# Nanobody variants against a winged helix regulator

The target was a winged helix family transcriptional regulator from Streptomycetaceae.

Target sequence: MPVRYPRAIALRTLCPQPPAAPRAGGGLTVDRDLRTASVDGRPLKLTYLEFELLAHLAAHPRQVHSRRQLMVQVWRQPAVGDIRTVDVHIARLRRKLGPAYRAAIATVRQVGYLYDPARVS

Starting nanobody sequence: QVQLVETGGGLVQPGGSLRLSCAASGFTFSSSHMGWARQVPGKGLEWVSRIFTGGYIDYQDSVKGRFTISRDNAKSTVYLQMNSLKPEDTAVYYCAKLEYSGDEIDILWGQGTQVTVSS

The two are predicted to dock like this:
Amino acid sequence: MPVRYPRAIALRTLCPQPPAAPRAGGGLTVDRDLRTASVDGRPLKLTYLEFELLAHLAAHPRQVHSRRQLMVQVWRQPAVGDIRTVDVHIARLRRKLGPAYRAAIATVRQVGYLYDPARVS
Amino acid sequence: QVQLVETGGGLVQPGGSLRLSCAASGFTFSSSHMGWARQVPGKGLEWVSRIFTGGYIDYQDSVKGRFTISRDNAKSTVYLQMNSLKPEDTAVYYCAKLEYSGDEIDILWGQGTQVTVSS
Repeated sequence: MPVRYPRAIALRTLCPQPPAAPRAGGGLTVDRDLRTASVDGRPLKLTYLEFELLAHLAAHPRQVHSRRQLMVQVWRQPAVGDIRTVDVHIARLRRKLGPAYRAAIATVRQVGYLYDPARVS
Repeated sequence: QVQLVETGGGLVQPGGSLRLSCAASGFTFSSSHMGWARQVPGKGLEWVSRIFTGGYIDYQDSVKGRFTISRDNAKSTVYLQMNSLKPEDTAVYYCAKLEYSGDEIDILWGQGTQVTVSS
């Protein structure tokens, strides 16, 4: 069974690798008009909020969003009470993205989440 | 004990240049990924540039071609040369030490230096 990300590049297999360089388009696509997302051509089955979360993050690459900001911007709710629903949805989204693409959504510890194009490979 | 100290910020006219410096101490600088982030009023925190130990360099799209990150491992210092400055570059700029672990980025921040681009 092939893994979900390319294995064709095996340069200096024993050397530590930096995060992959950003790639135009990559294997992860998000289409807000069609409300579709796919990885390596395979459609992702996302709930409404999972899609909105992914689309929002991907539209603002390298921008760090706090949990409170995401509650307002994606859930359209005041950031009161337990904001851990953001963490739950990030976890679900990462699981659906799979091991090759989950790193595109990075956690900046004690700050929030971002879409990191350097981590998509 | 780990310390990052930014210098070089200030007021500059549009089209001008500034060079930011970040002096690092308390860790093995040459084996650490480093970067610059900025806090833009009303937009939150965003990466400006990162320089990885393997030589990979990354820039925010809006600064490509205008900003250049570099490091001097002998001086434990990372630099950001900012040319062709625009008013939208106005922000507090933070030096950052980056540690990647799986999906997580653990960051040590400096105290920040203000850059203001205004006529």

Every structure and effect on binding described here was computed, not measured experimentally.

## F52W/G54D

The CDR2 variant F52W/G54D was predicted to bind better than the starting design. F52 had only grazed target P18, whereas the larger W52 rested against target A118. G54 had no lasting contact, and D54 just reached target Y5. The binder shifted, and its Y56 left target P18. The new packing may have helped, though neither swap was tested alone. This variant became the parent sequence.

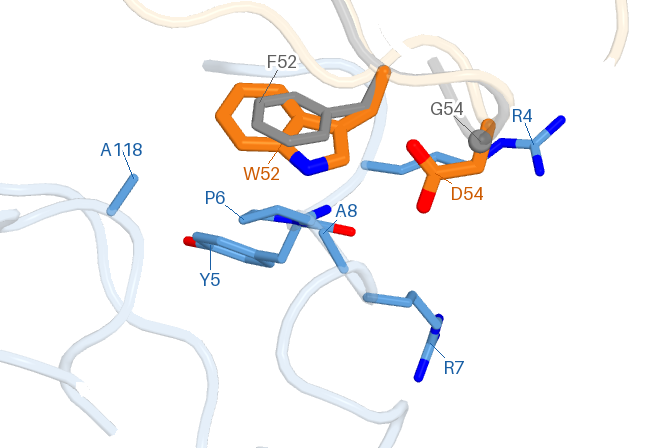
F52W/G54D near target Y5 and A118, with old side chains in gray, new ones in orange and target residues in blue. Each close-up shows one of several predicted models, with close polar atoms joined by dashes; the discussion ignores those that don't recur across predictions.

## Y56W/D103E

Y56W/D103E outperformed the parent sequence in silico. Binder position 56 moved from target R4 to A118 as the pose shifted. In CDR3, the longer E103 kept the packing against target R94 and R102 and the backbone hydrogen bond to T107, but formed a salt bridge only with R102. Binder Y100 and E104 lost their packing against target R119 and T107, respectively, so the contacts did not readily explain the gain. Both swaps were kept.

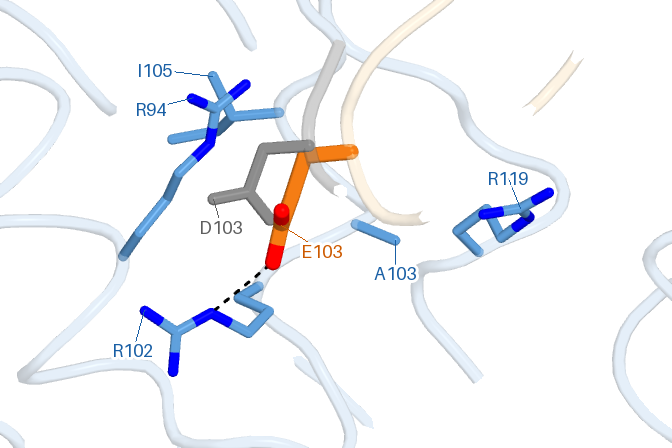
D103E beside target R94 and R102.

## H33F/Y100L/E103D

H33F/Y100L/E103D was predicted to bind far worse and was dropped. It could not be placed reliably on the target. In the parent sequence, H33 in CDR1 had no stable contact, Y100 brushed target P16 and R119, and E103 paired with target R102. Aspartate at 103 had been tolerated earlier, casting suspicion on the other swaps or the combination.

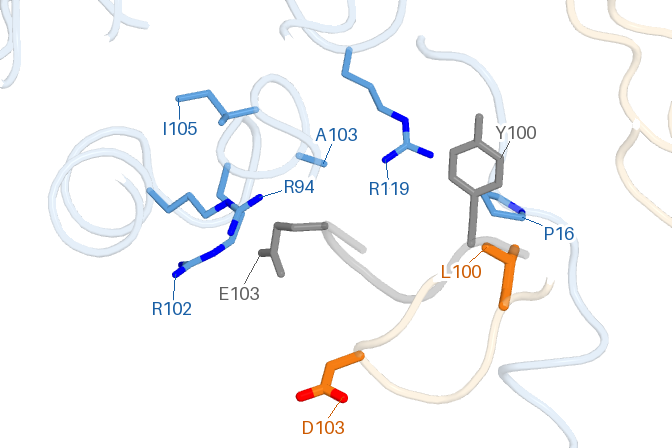
E103D and Y100L overlaid on the parent pose, near target P16, R102 and R119.

## Y100Q/I105W

With Y100Q/I105W, the nanobody underperformed badly in silico, and the parent sequence stayed. Binder I105 had lain against target A106 while its backbone hydrogen-bonded to T107 and R109. A bulky tryptophan might disrupt this pairing along a target strand, but the variant's pose was uncertain and Y100 had also changed.

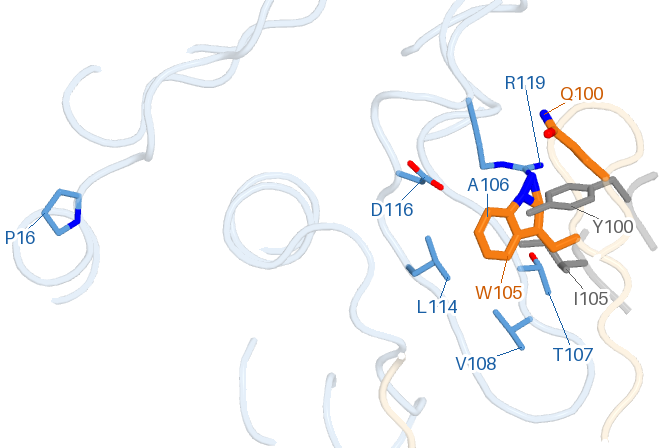
I105W and Y100Q with target A106, T107, V108 and R119.

## I105K/D106Q

I105K/D106Q was predicted to bind much worse and was discarded, with no dependable pose. It put a charge where isoleucine had met the nonpolar target A106, and neutralized an aspartate that had leaned on the positive target R109. Either could have unsettled CDR3.

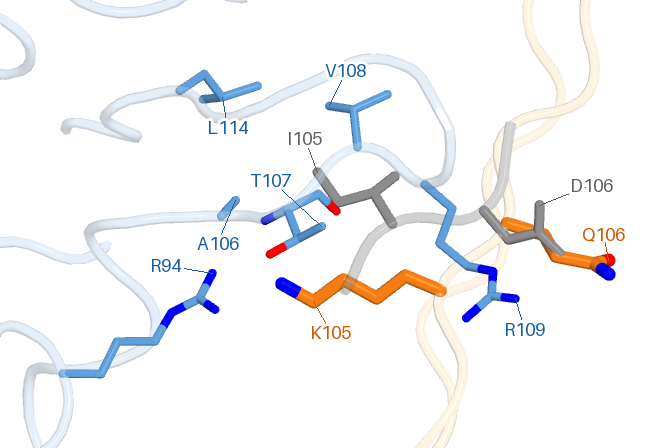
I105K/D106Q overlaid on the parent pose, beside target A106, V108 and R109.

## D58E

The single CDR2 swap D58E underperformed in silico and was not kept. D58 had formed a salt bridge with target R62, whereas E58 merely lay against it. The pose shifted, bringing binder W52 and D54 to target R62 and binder W56 to target P61. Meanwhile, framework L45 and W47 lost their backbone hydrogen bonds to target V64 and R62. Since the charge was unchanged, side-chain length appeared to matter.

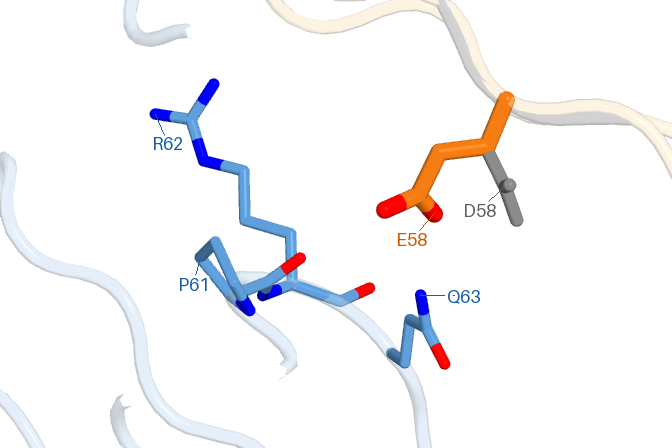
D58E next to target P61, R62 and Q63.

## W56F/D58Y

W56F/D58Y was predicted to bind worse, leaving the parent sequence unchanged. Neutral Y58 lost the salt bridge and found no steady partner, while F56 sat against target R62 instead of A118. Binder R50, W52 and D54 also engaged that arginine. As with D58E, these new contacts apparently did not make up for losing the backbone bonds of framework L45 and W47.

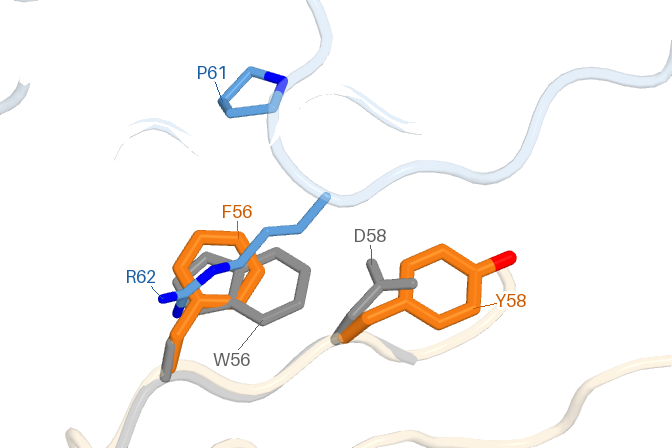
W56F/D58Y with target P61 and R62.

## D58R

On its own, D58R underperformed severely in silico and was rejected. No reliable pose emerged. Reversing the charge probably turned the attraction to target R62 into repulsion.

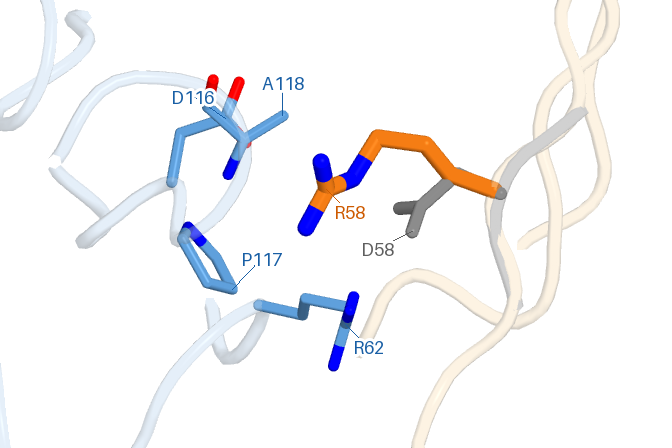
D58R overlaid on the parent pose, near target R62 and D116.

## S32A/E104D/I107A

S32A/E104D/I107A was predicted to bind better. The shorter D104 preserved both the packing and the salt bridge with target R109. Binder position 32 made no stable contact before or after, and A107 gave up the contact I107 had made with target V108. These contacts left the improvement unexplained, but all three swaps entered the parent sequence.

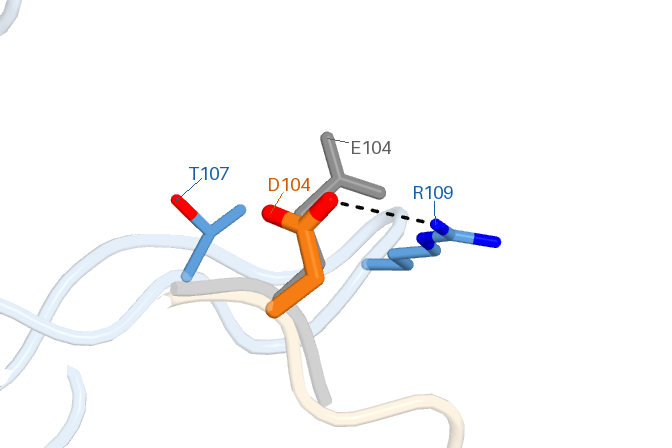
E104D beside target T107 and R109.

## D54Y/D104L

D54Y/D104L underperformed by a wide margin in silico and was set aside, its pose unresolved. Binder D54 had no persistent contact by this stage, whereas D104 paired with target R109. Leucine cannot form that salt bridge, a plausible though unisolated cause.

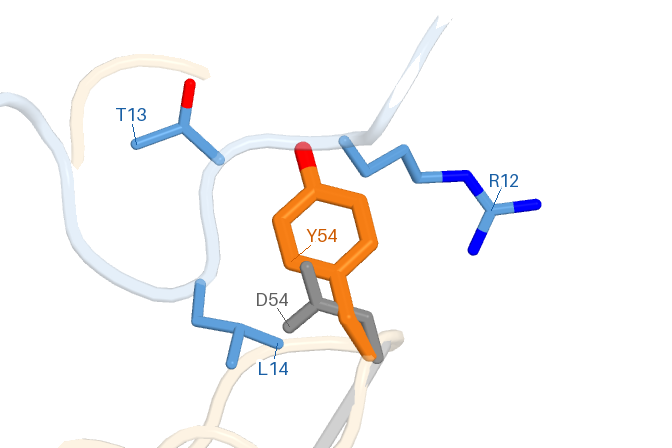
D54Y overlaid on the parent pose, near target R12, T13 and L14.

## R50S/E103V

The variant R50S/E103V was predicted to bind worse and was not retained. R50 in CDR2 had formed a salt bridge with target D116, despite lying near the like-charged R62. Binder E103 had rested against target R94 and R102 and bonded to the T107 backbone. In a different pose, S50 only skimmed target V64, and V103 target A106 and R119. Losing either charged side chain may have loosened the original arrangement.

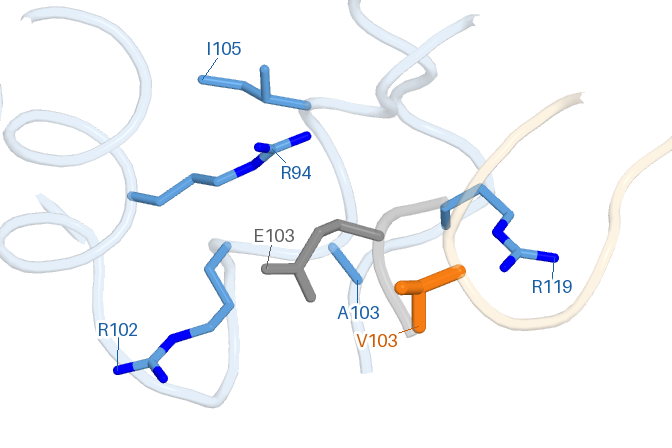
E103V with target R94, R102 and R119.

## Y59V/Y100R

Y59V/Y100R greatly underperformed the parent sequence in silico and was dropped, without a trustworthy pose. Binder Y59 had made a backbone hydrogen bond to target R62, and Y100 had lightly touched target D116 and R119. Valine might have disturbed that backbone, or the new arginine might have repelled target R119.

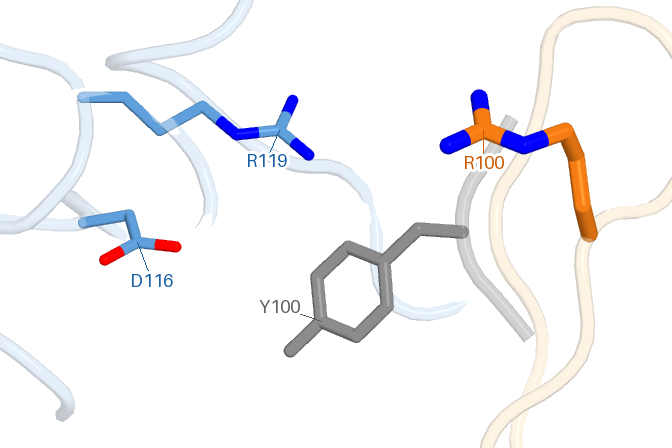
Y100R overlaid on the parent pose, beside target D116 and R119.

## D104G

D104G alone was predicted to bind far worse and was rejected. The complex could not be modelled with confidence. Glycine removed the side chain that paired with target R109 and probably made CDR3 more flexible. Together with the leucine variant, this suggested a preference for an acid here.

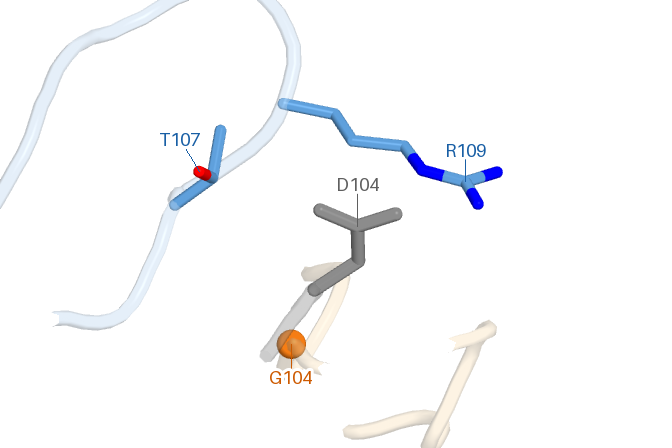
D104G overlaid on the parent pose, with target T107 and R109.

## D54R/D106W

In silico, D54R/D106W underperformed heavily and was discarded. Its placement was uncertain. Binder D54 had lacked a steady partner, but D106 had lain against target R109, where tryptophan may have been too large. Removing two acids may also have suited this arginine-rich surface poorly.

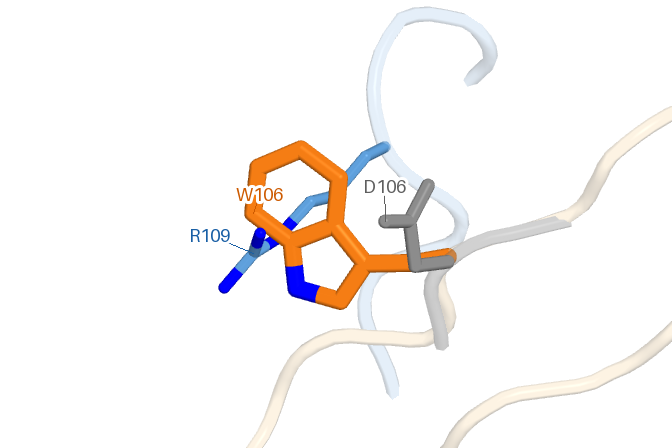
D106W overlaid on the parent pose, next to target R109.

## D54S/Y100Q

D54S/Y100Q was predicted to bind much worse, so the parent sequence stood. Binder position 54 still made no stable contact, and Q100 grazed target D116 and R119 as tyrosine had. A shift in pose took binder W47 off target L114 and brought binder D58 near the like-charged target D116. These modest changes did not explain so large a drop.

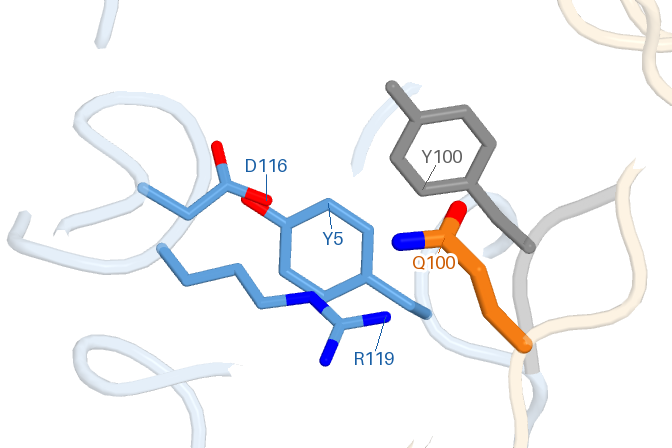
Y100Q with target Y5, D116 and R119.

## D54W/Y100E

The pair D54W/Y100E underperformed sharply in silico and was not kept. It gave no reliable pose, and the sparse earlier contacts of both positions offered little explanation. Every variant replacing binder Y100 had fared poorly, though always alongside another swap.

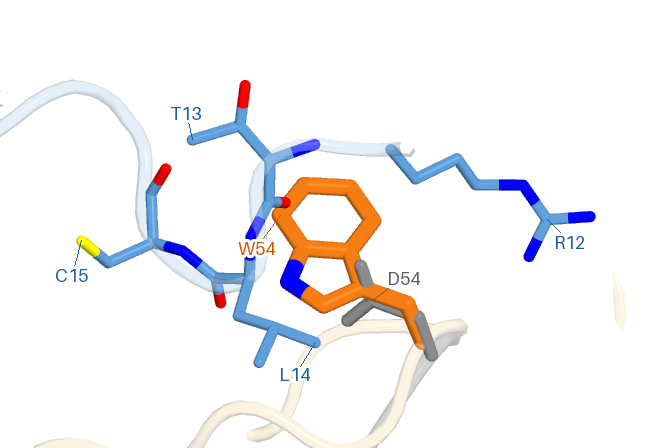
D54W overlaid on the parent pose, near target R12 to C15.

## W52I/D54W/G102M

With W52I/D54W/G102M, the nanobody was predicted to bind far worse, and the swaps were dropped. Binder W52 and D54 had no lasting contacts in the parent sequence, while G102 made a backbone hydrogen bond to target R119. Methionine might have prevented a loop shape that glycine allowed, but the pose was too uncertain to tell.

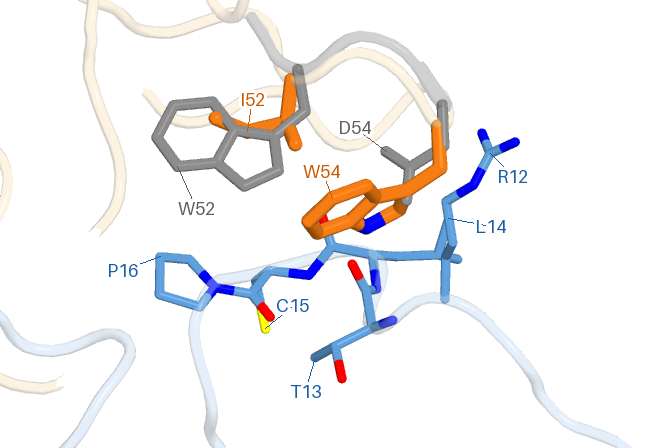
D54W and W52I overlaid on the parent pose, near target R12 to P16.

## D54L/D58S

D54L/D58S strongly underperformed in silico and was rejected, with no settled pose. Serine could not replace the salt bridge from binder D58 to target R62, consistent with the other swaps at that position. D54L may also have contributed, although D54 had no regular contact.

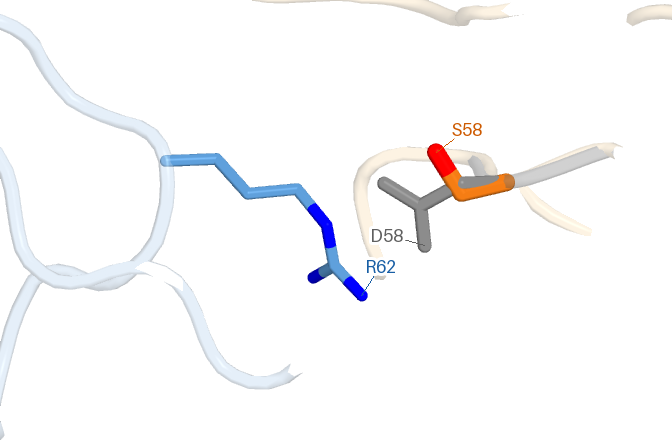
D58S overlaid on the parent pose, beside target R62.

## W56F

W56F alone outperformed the parent sequence in silico and was kept. W56 had rested against target A118, whereas the smaller F56 only brushed target R4. As the pose shifted, binder W47 moved from target L114 to V108, and binder D58 approached the like-charged target D116. The smaller ring may have let the nanobody settle more favorably. The result also suggested that D58Y lay behind the earlier loss with W56F/D58Y.

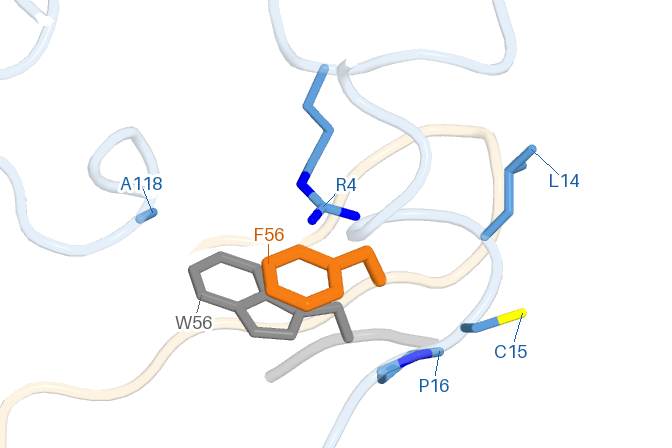
W56F with target R4, P16 and A118.

## S32A/F52W/G54D/Y56F/D103E/E104D/I107A

The best design carried these seven changes. It was predicted to bind far better than the starting nanobody, with a confidently modelled interface.

Final sequence: QVQLVETGGGLVQPGGSLRLSCAASGFTFSSAHMGWARQVPGKGLEWVSRIWTDGFIDYQDSVKGRFTISRDNAKSTVYLQMNSLKPEDTAVYYCAKLEYSGEDIDALWGQGTQVTVSS

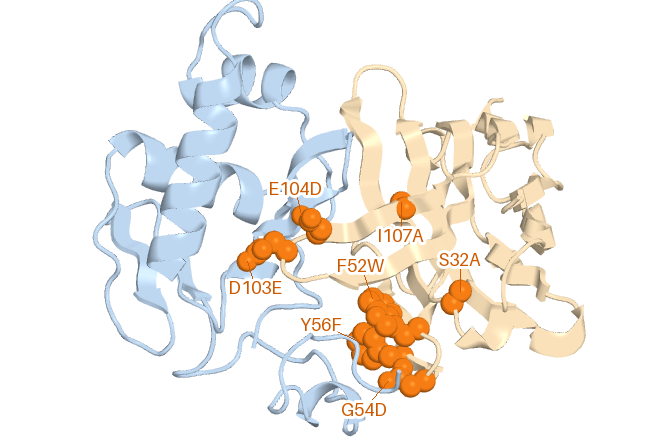
The final complex, with the target in pale blue, the binder in pale orange and side chains that differ from the start as orange spheres.

The predictions favored a binder that paired its backbone with the target in two places and met the surrounding arginines with acids. In the first patch, framework L45 and W47 bonded to the backbone of target V64 and R62, while binder D58 and D61 formed salt bridges with that arginine and binder R50 paired with target D116. Aspartate was preferred at position 58, where even glutamate underperformed.

In the second patch, CDR3 ran along target A106 to R109. The favored pattern was an acid at 103 facing target R94 and R102, acids at 104 and 106 beside target R109, and isoleucine at 105 against target A106 and V108. The evidence was clearest for binder D104, although it kept only its packing, without the salt bridge, in the final model. Binder Y100 and G102 met target R119, and phenylalanine was preferred over tryptophan at 56.

The predictions argued most directly against replacing binder D58 or removing the acid at 104. Combined swaps also cautioned against bulk or charge at 105, and against replacing binder D106, Y100 or D54, even though the last two made little contact.